Fitting a nanobody to an anti-sigma factor antagonist

How do you cover a patch of oily side chains while also accommodating the charged and polar groups around it? That is the problem at this site on an anti-sigma factor antagonist from Gammaproteobacteria, and our binder is a nanobody of 125 residues. Every structure here is predicted, and every verdict on binding is computed from those structures rather than measured.

The target: MAISREEKNDGKSVVIHVNGQFDFSVVQEFRDAYTDCQGKEIVVDFRGTEYIDSAGLGMLLNMQSFLNKKEGDIRLINTMPQIKRVLVIARFEKKFIIE

The starting nanobody: EVQLVESGGGLVQAGGSLRLFCAASGFTSDILLVAWLRQAPGKRREWVAYILLFGDTDYADSVRDRFTISRDNAKNTVSLQMNSLKPEDTAIYFCAAVDFRVVRGPYDDEDYQHWGQGTQVTVSS

Structure prediction before any mutation:
């Protein structure tokens, strides 16, 4: 599946797994994964992510805004080198924790 | 393919201002950032400024506070407002872009996958 999620810490944390292309094709799936996550810790796992573009970057910002998260509240983990370079050049390390 | 076309170059007296434009066409949704670089006679090409997809900017120290890069997404254009021009700013100015598919950085010539043909700026004393 392109987007999947798992709950951790007795439902207080959600990990969203992104596989393949993080672009316009998964906007609804990604939104559906986080719309009920108000007040929860959020982690986005990019282990399986092969590509990210302007829509993908926008989806991360939209999620942060929707959940009323502050800078550093959302963690982006397991980024492959190419994905990490996009995030860093886009200045996303100012908004998200990138691991 | 992304195509970039510069305009707005010309002759201007020192202390004057000039505005350059970079028009983008093609698959522009694939562009992470757009930059201006310049090459003075007998010199290596140097980075001047860039603007990111979401509006963040950075500038070379030599032009900081004199040049402003801005973006009009509706027109697919990036502009460079150059104020307080000096003879040292005389150069061919190039518009270039970094593609999401191949990201290495925004400072060296090899970081850019798309280039315009350049526009001449000449600053006389």

Numbering runs sequentially along each chain and follows no antibody scheme. I always flag target residues as such; all others are the binder's.

At the start, F54 in CDR2 lies against target L57, L61 and F92, while Y50, D56 and D58 gather around target R91. L32 in CDR1 and L52 in CDR2 both meet target I89. In CDR3, F100 spans a target loop and its neighboring helices, and V103 rests on target R85, V86 and I89. We compare each variant with the incumbent, the best design so far.

1. When you put F54R into the binder, predicted affinity for the target falls. The phenylalanine covers target L57, L61 and F92, all nonpolar helix residues, and with arginine no reliable complex emerges. Presumably a charged group is a poor partner for so oily a surface.

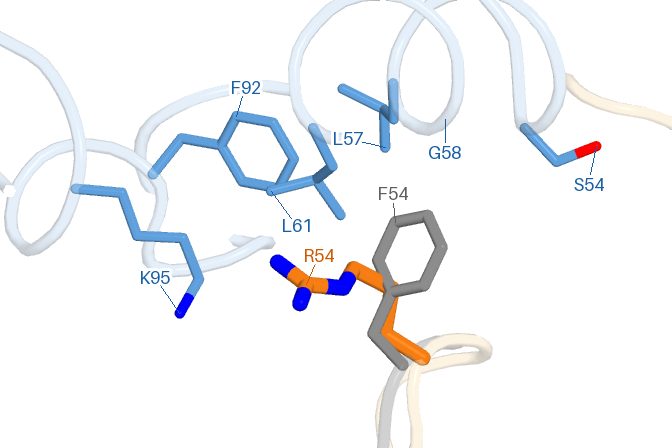
F54R laid onto the earlier design's pose, with the old side chain gray, the new one orange, and target residues, including L57, L61 and F92, blue. These views use one predicted model apiece and draw its polar contacts as dashes; the discussion ignores those that don't recur across predictions.

2. Note on F100P: predicted binding goes down. F100 lies against target Y51, D53, S54, L57 and V86, and its backbone hydrogen-bonds to target Q82. The variant cannot be placed with confidence. Proline lacks the ring's reach and restricts the backbone, and either could hurt.

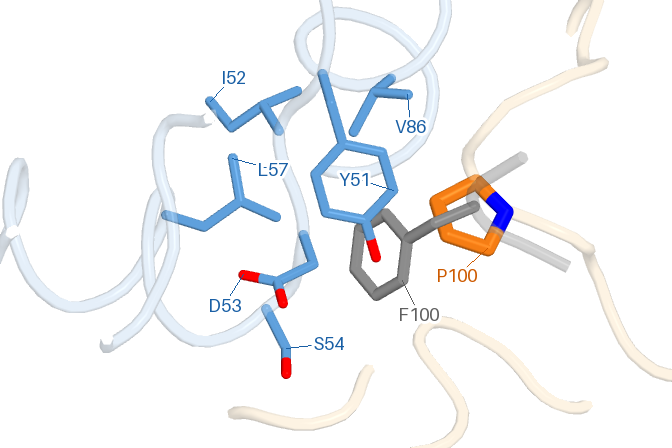
F100P among target Y51, I52, D53, S54, L57 and V86.

3. Engineered into the incumbent, the V102I+R104A mutations loosen predicted binding. These CDR3 positions start with only glancing contacts, V102 with target Q82 and R104 with target R85 and I89. Such light touches do not explain why the pose becomes uncertain, and we cannot separate the mutations.

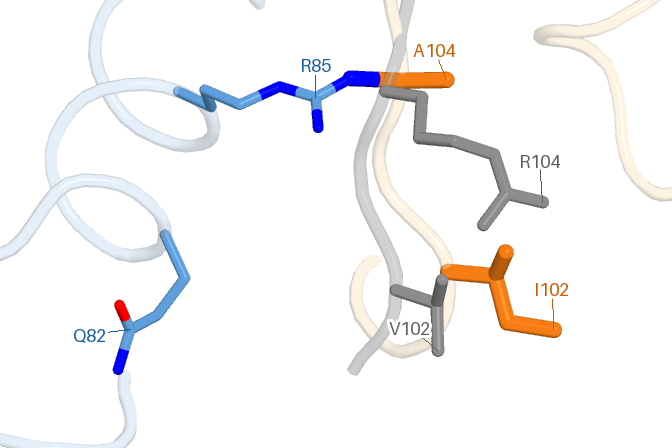
V102I+R104A beside target Q82 and R85.

4. Of the two, the incumbent and the R104D variant, the better predicted binder is the incumbent. R104 only brushes target R85 and I89, yet aspartate leaves no dependable pose. You might expect an acid to suit a nearby arginine, so simple charge pairing does not explain this result.

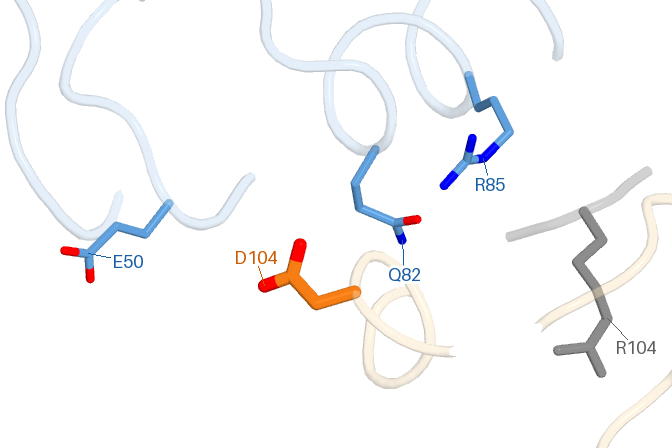
R104D laid onto the earlier design's pose, with target E50, Q82 and R85.

5. Summary for S29F+F100V: a predicted setback. S29 in CDR1 just grazes target S54, whereas F100 stretches from target Y51 across to target V86. The variant has no convincing placement. I suspect the loss of the large ring at 100, as with proline, but S29F may contribute.

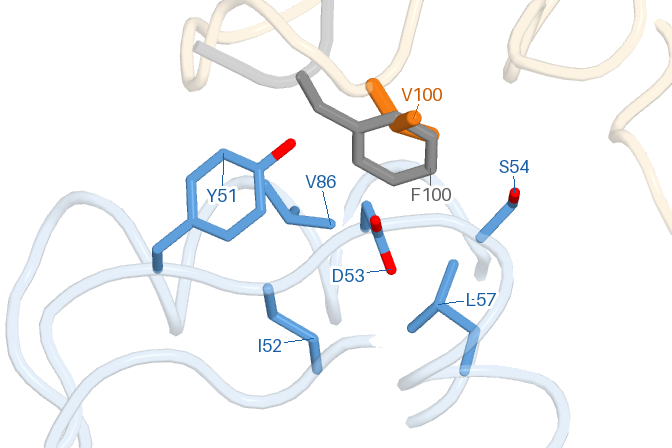
F100V among target Y51, I52, D53, S54, L57 and V86.

6. Against the target, the R101L+V103I variant is predicted to perform far worse than the incumbent. The backbones of R101 and V103 hydrogen-bond to target Q82 and R85 respectively, and V103 fits against that same helix. After mutation, the pose is unresolved. Isoleucine may crowd the helix, or losing arginine may unsettle CDR3.

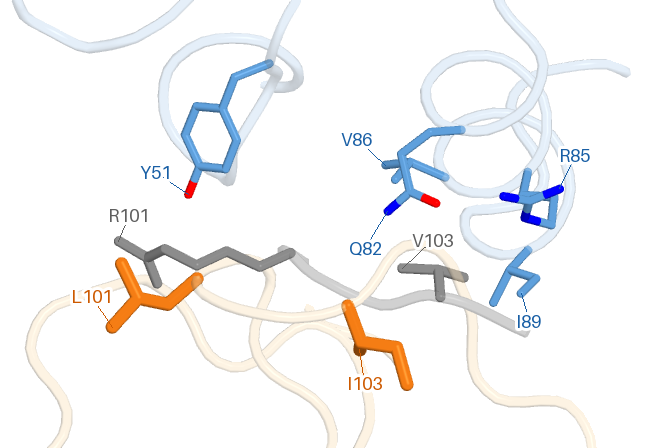
R101L+V103I laid onto the earlier design's pose, with target Y51, Q82, R85, V86 and I89.

7. When you put D56N into the binder, computed affinity falls. D56 in CDR2 leans on target R91, and the asparagine version yields no trustworthy complex. The side chains are nearly the same size, so the likely loss is the negative charge beside that arginine.

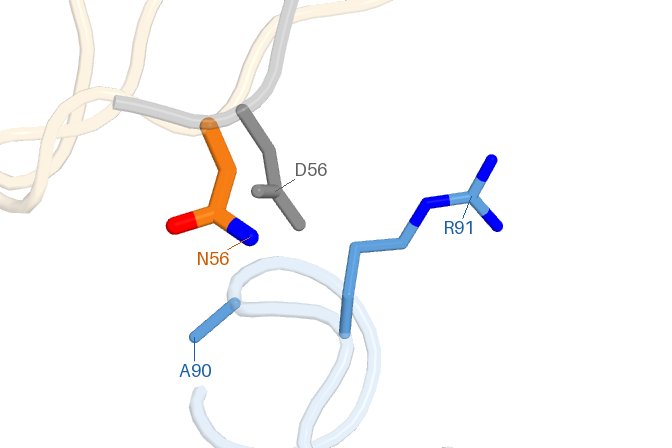
D56N beside target A90 and R91.

8. Note on P106V: predicted binding goes up. This CDR3 proline has no lasting contact with the target, but valine settles against target I89. In CDR2, T57 also gains a backbone hydrogen bond to target R91. Added nonpolar contact, perhaps with a freer backbone, could explain the gain. We carry P106V forward.

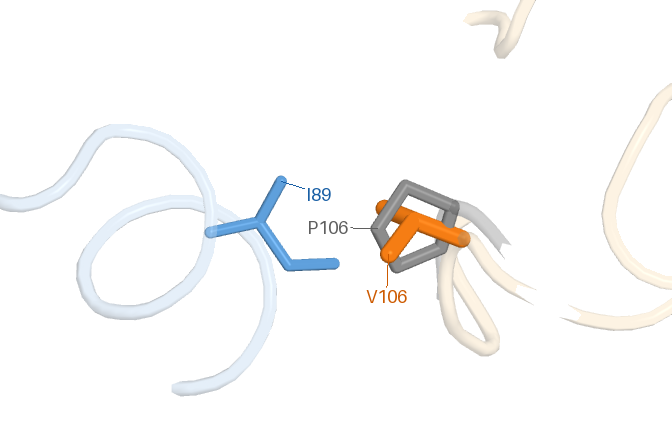
P106V beside target I89.

9. Engineered into the incumbent, the L32Y mutation greatly loosens predicted binding. L32 sits against target I89, and with tyrosine the binder finds no clear seat. The longer ring and its hydroxyl probably do not fit a nonpolar space that suits leucine.

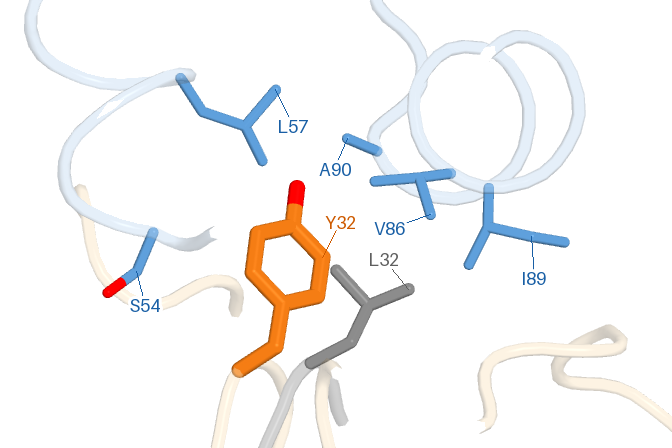
L32Y with target S54, L57, V86, I89 and A90.

10. Of the incumbent and the G105I variant, the better predicted binder is the incumbent, by a wide margin. G105 in CDR3 only skims target I89, and isoleucine leaves the complex ill defined. There may be no room for a side chain, or the loop may need backbone angles that favor glycine.

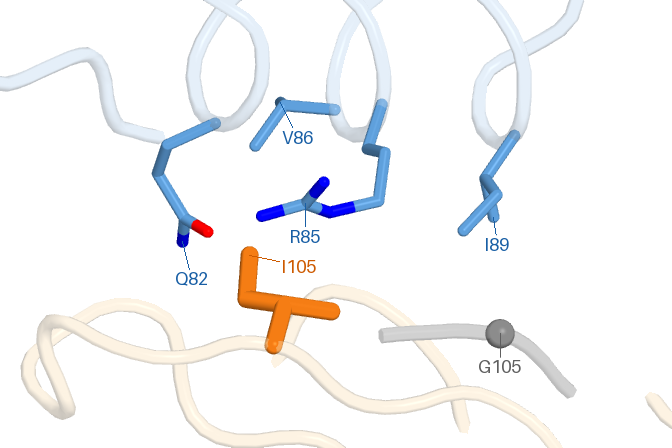
G105I laid onto the earlier design's pose, with target Q82, R85, V86 and I89.

11. Summary for T57W+V102H: a neutral change in predicted binding. Tryptophan keeps the backbone hydrogen bond from position 57 to target R91, plausibly because that bond needs no particular side chain. Histidine at 102 gives up only a faint touch on target Q82. The incumbent stays.

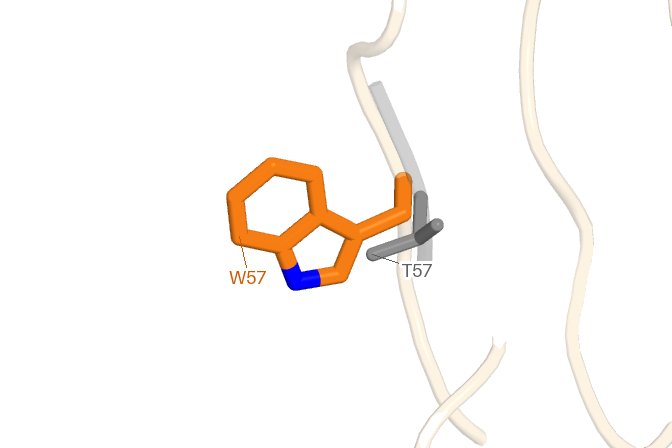
T57W, with no target residue close enough to draw.

12. Against the target, the L53V variant is predicted to perform far better than the incumbent. L53 in CDR2 presses on target S54, while valine only brushes target S54 and L57. The salt bridge from D58 to target R91 also disappears. Those contacts do not explain the gain, though a shorter side chain might relieve crowding. L53V joins P106V in the incumbent.

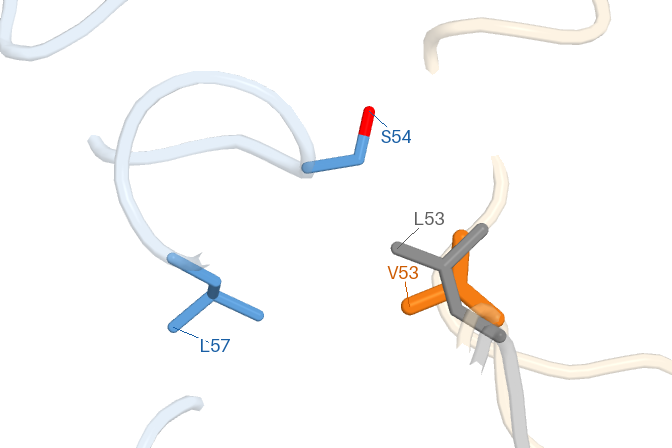
L53V beside target S54 and L57.

13. When you put T57V into the binder, predicted affinity holds. A methyl replaces the hydroxyl, and the backbone hydrogen bond to target R91 survives. As with tryptophan, the main chain seems to do the work. We keep threonine.

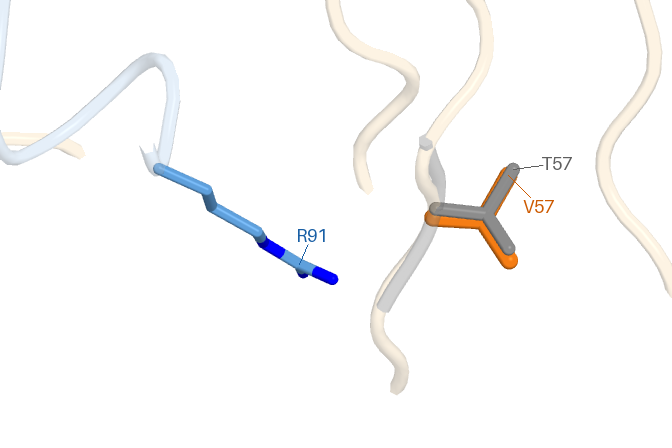
T57V beside target R91.

14. Note on D58N: modelled binding goes down. By now D58 makes only marginal contact with target R91, and asparagine does the same, so the contacts show no cause. Charge attraction acts at a distance, however, and the acid may help even without a salt bridge.

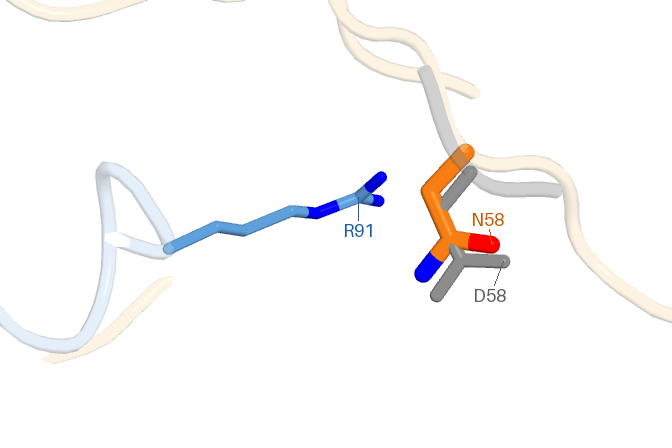
D58N beside target R91.

15. Engineered into the incumbent, the F54V mutation sharply loosens predicted binding. Valine still reaches target L57 but loses target L61 and F92. Elsewhere, V53 closes on target S54, V103 gains contact with target I89, and D58 recovers its salt bridge to target R91. Apparently these cannot make up for the ring's coverage.

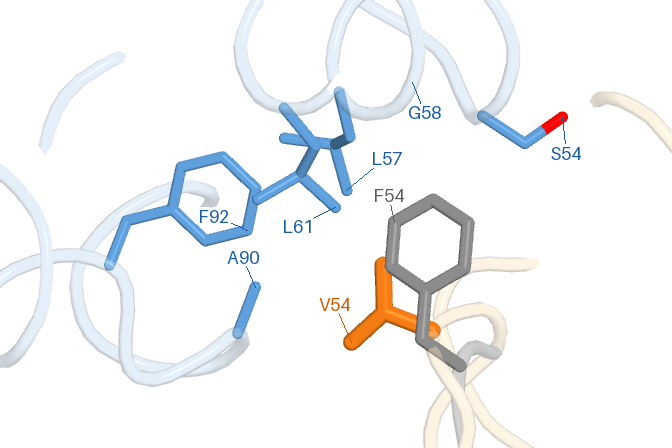
F54V with target residues including L57, L61 and F92.

16. Of the incumbent and the L33M variant, the incumbent is expected to bind better. L33 in CDR1 grazes target I89, while methionine makes no stable target contact, although V103 gains contact with that isoleucine. These small shifts leave the result unexplained; perhaps leucine helps support the binding loops.

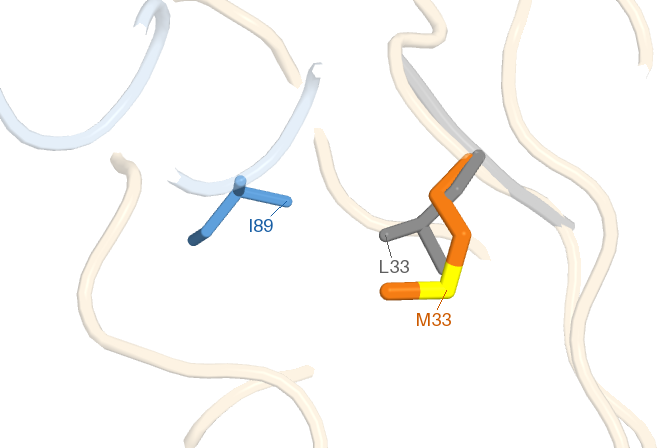
L33M beside target I89.

17. Summary for D99T+V102N: a predicted improvement. Neither CDR3 position holds a steady target contact, before or after. The gains appear in CDR1, where S29 forms backbone hydrogen bonds with target S54 and D30 comes to rest on target Y51. That suggests an indirect adjustment of the loops, which we cannot assign to either mutation alone. Both go forward.

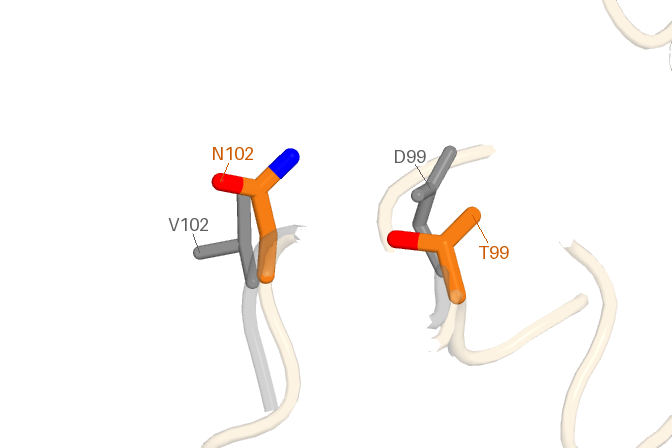
D99T+V102N, with no target residue close enough to draw.

18. Against the target, the R104N variant is predicted to perform on par with the incumbent. Both side chains lightly touch target R85. Positive charge therefore seems dispensable here, and the earlier aspartate may have suffered from its negative charge, though that was in a different background. We keep arginine.

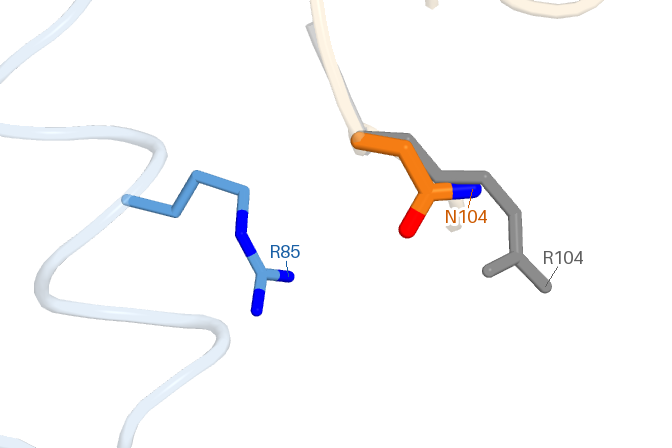
R104N beside target R85.

19. When you put D30R+F54I into the binder, predicted affinity falls steeply. D30 rests on target Y51 and hydrogen-bonds to it, whereas arginine scarcely reaches it. Isoleucine at 54 keeps target F92 but loses target L57 and L61, and the main-chain bond between S29 and target S54 goes too. The lost coverage recalls F54V, but either mutation could contribute.

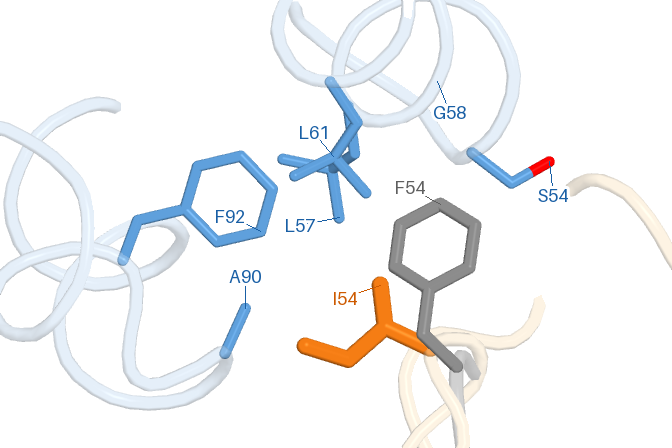
F54I with target residues including L57, L61 and F92.

The best design of the series carries L53V+D99T+V102N+P106V. Its predicted binding is far better than that of the start, and its interface is modelled with confidence.

Its sequence: EVQLVESGGGLVQAGGSLRLFCAASGFTSDILLVAWLRQAPGKRREWVAYILVFGDTDYADSVRDRFTISRDNAKNTVSLQMNSLKPEDTAIYFCAAVTFRNVRGVYDDEDYQHWGQGTQVTVSS

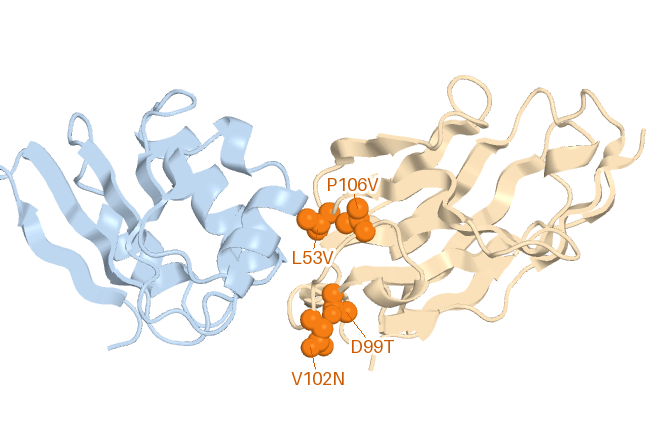
The whole final complex, with the target pale blue, the binder pale orange, and the side chains that differ from the start as orange spheres.

So what does this target want? The predictions favor large aromatic side chains on its nonpolar surface: F54 over target L57, L61 and F92, and F100 reaching from the target loop at Y51 to target L57 and V86. They favor modest aliphatic side chains nearby, with L32, L52 and V106 around target I89, V103 on target R85 and V86, and valine over leucine at 53.

For the polar groups, they favor surrounding target R91 with acids at 56 and 58, alongside hydrogen bonds from Y50 and from the backbone at 57, where the side chain can vary. S29 and D30 engage target S54 and Y51, apparently helped by the pair T99 and N102.

They disfavor shrinking or charging the side chain at 54, giving up the aromatic ring at 100, neutralizing either acid near target R91, and placing methionine at 33 or aspartate at 104. They also weigh heavily against the R101L+V103I pair and against added bulk at 32 or 105, where the predictions favor keeping leucine and glycine.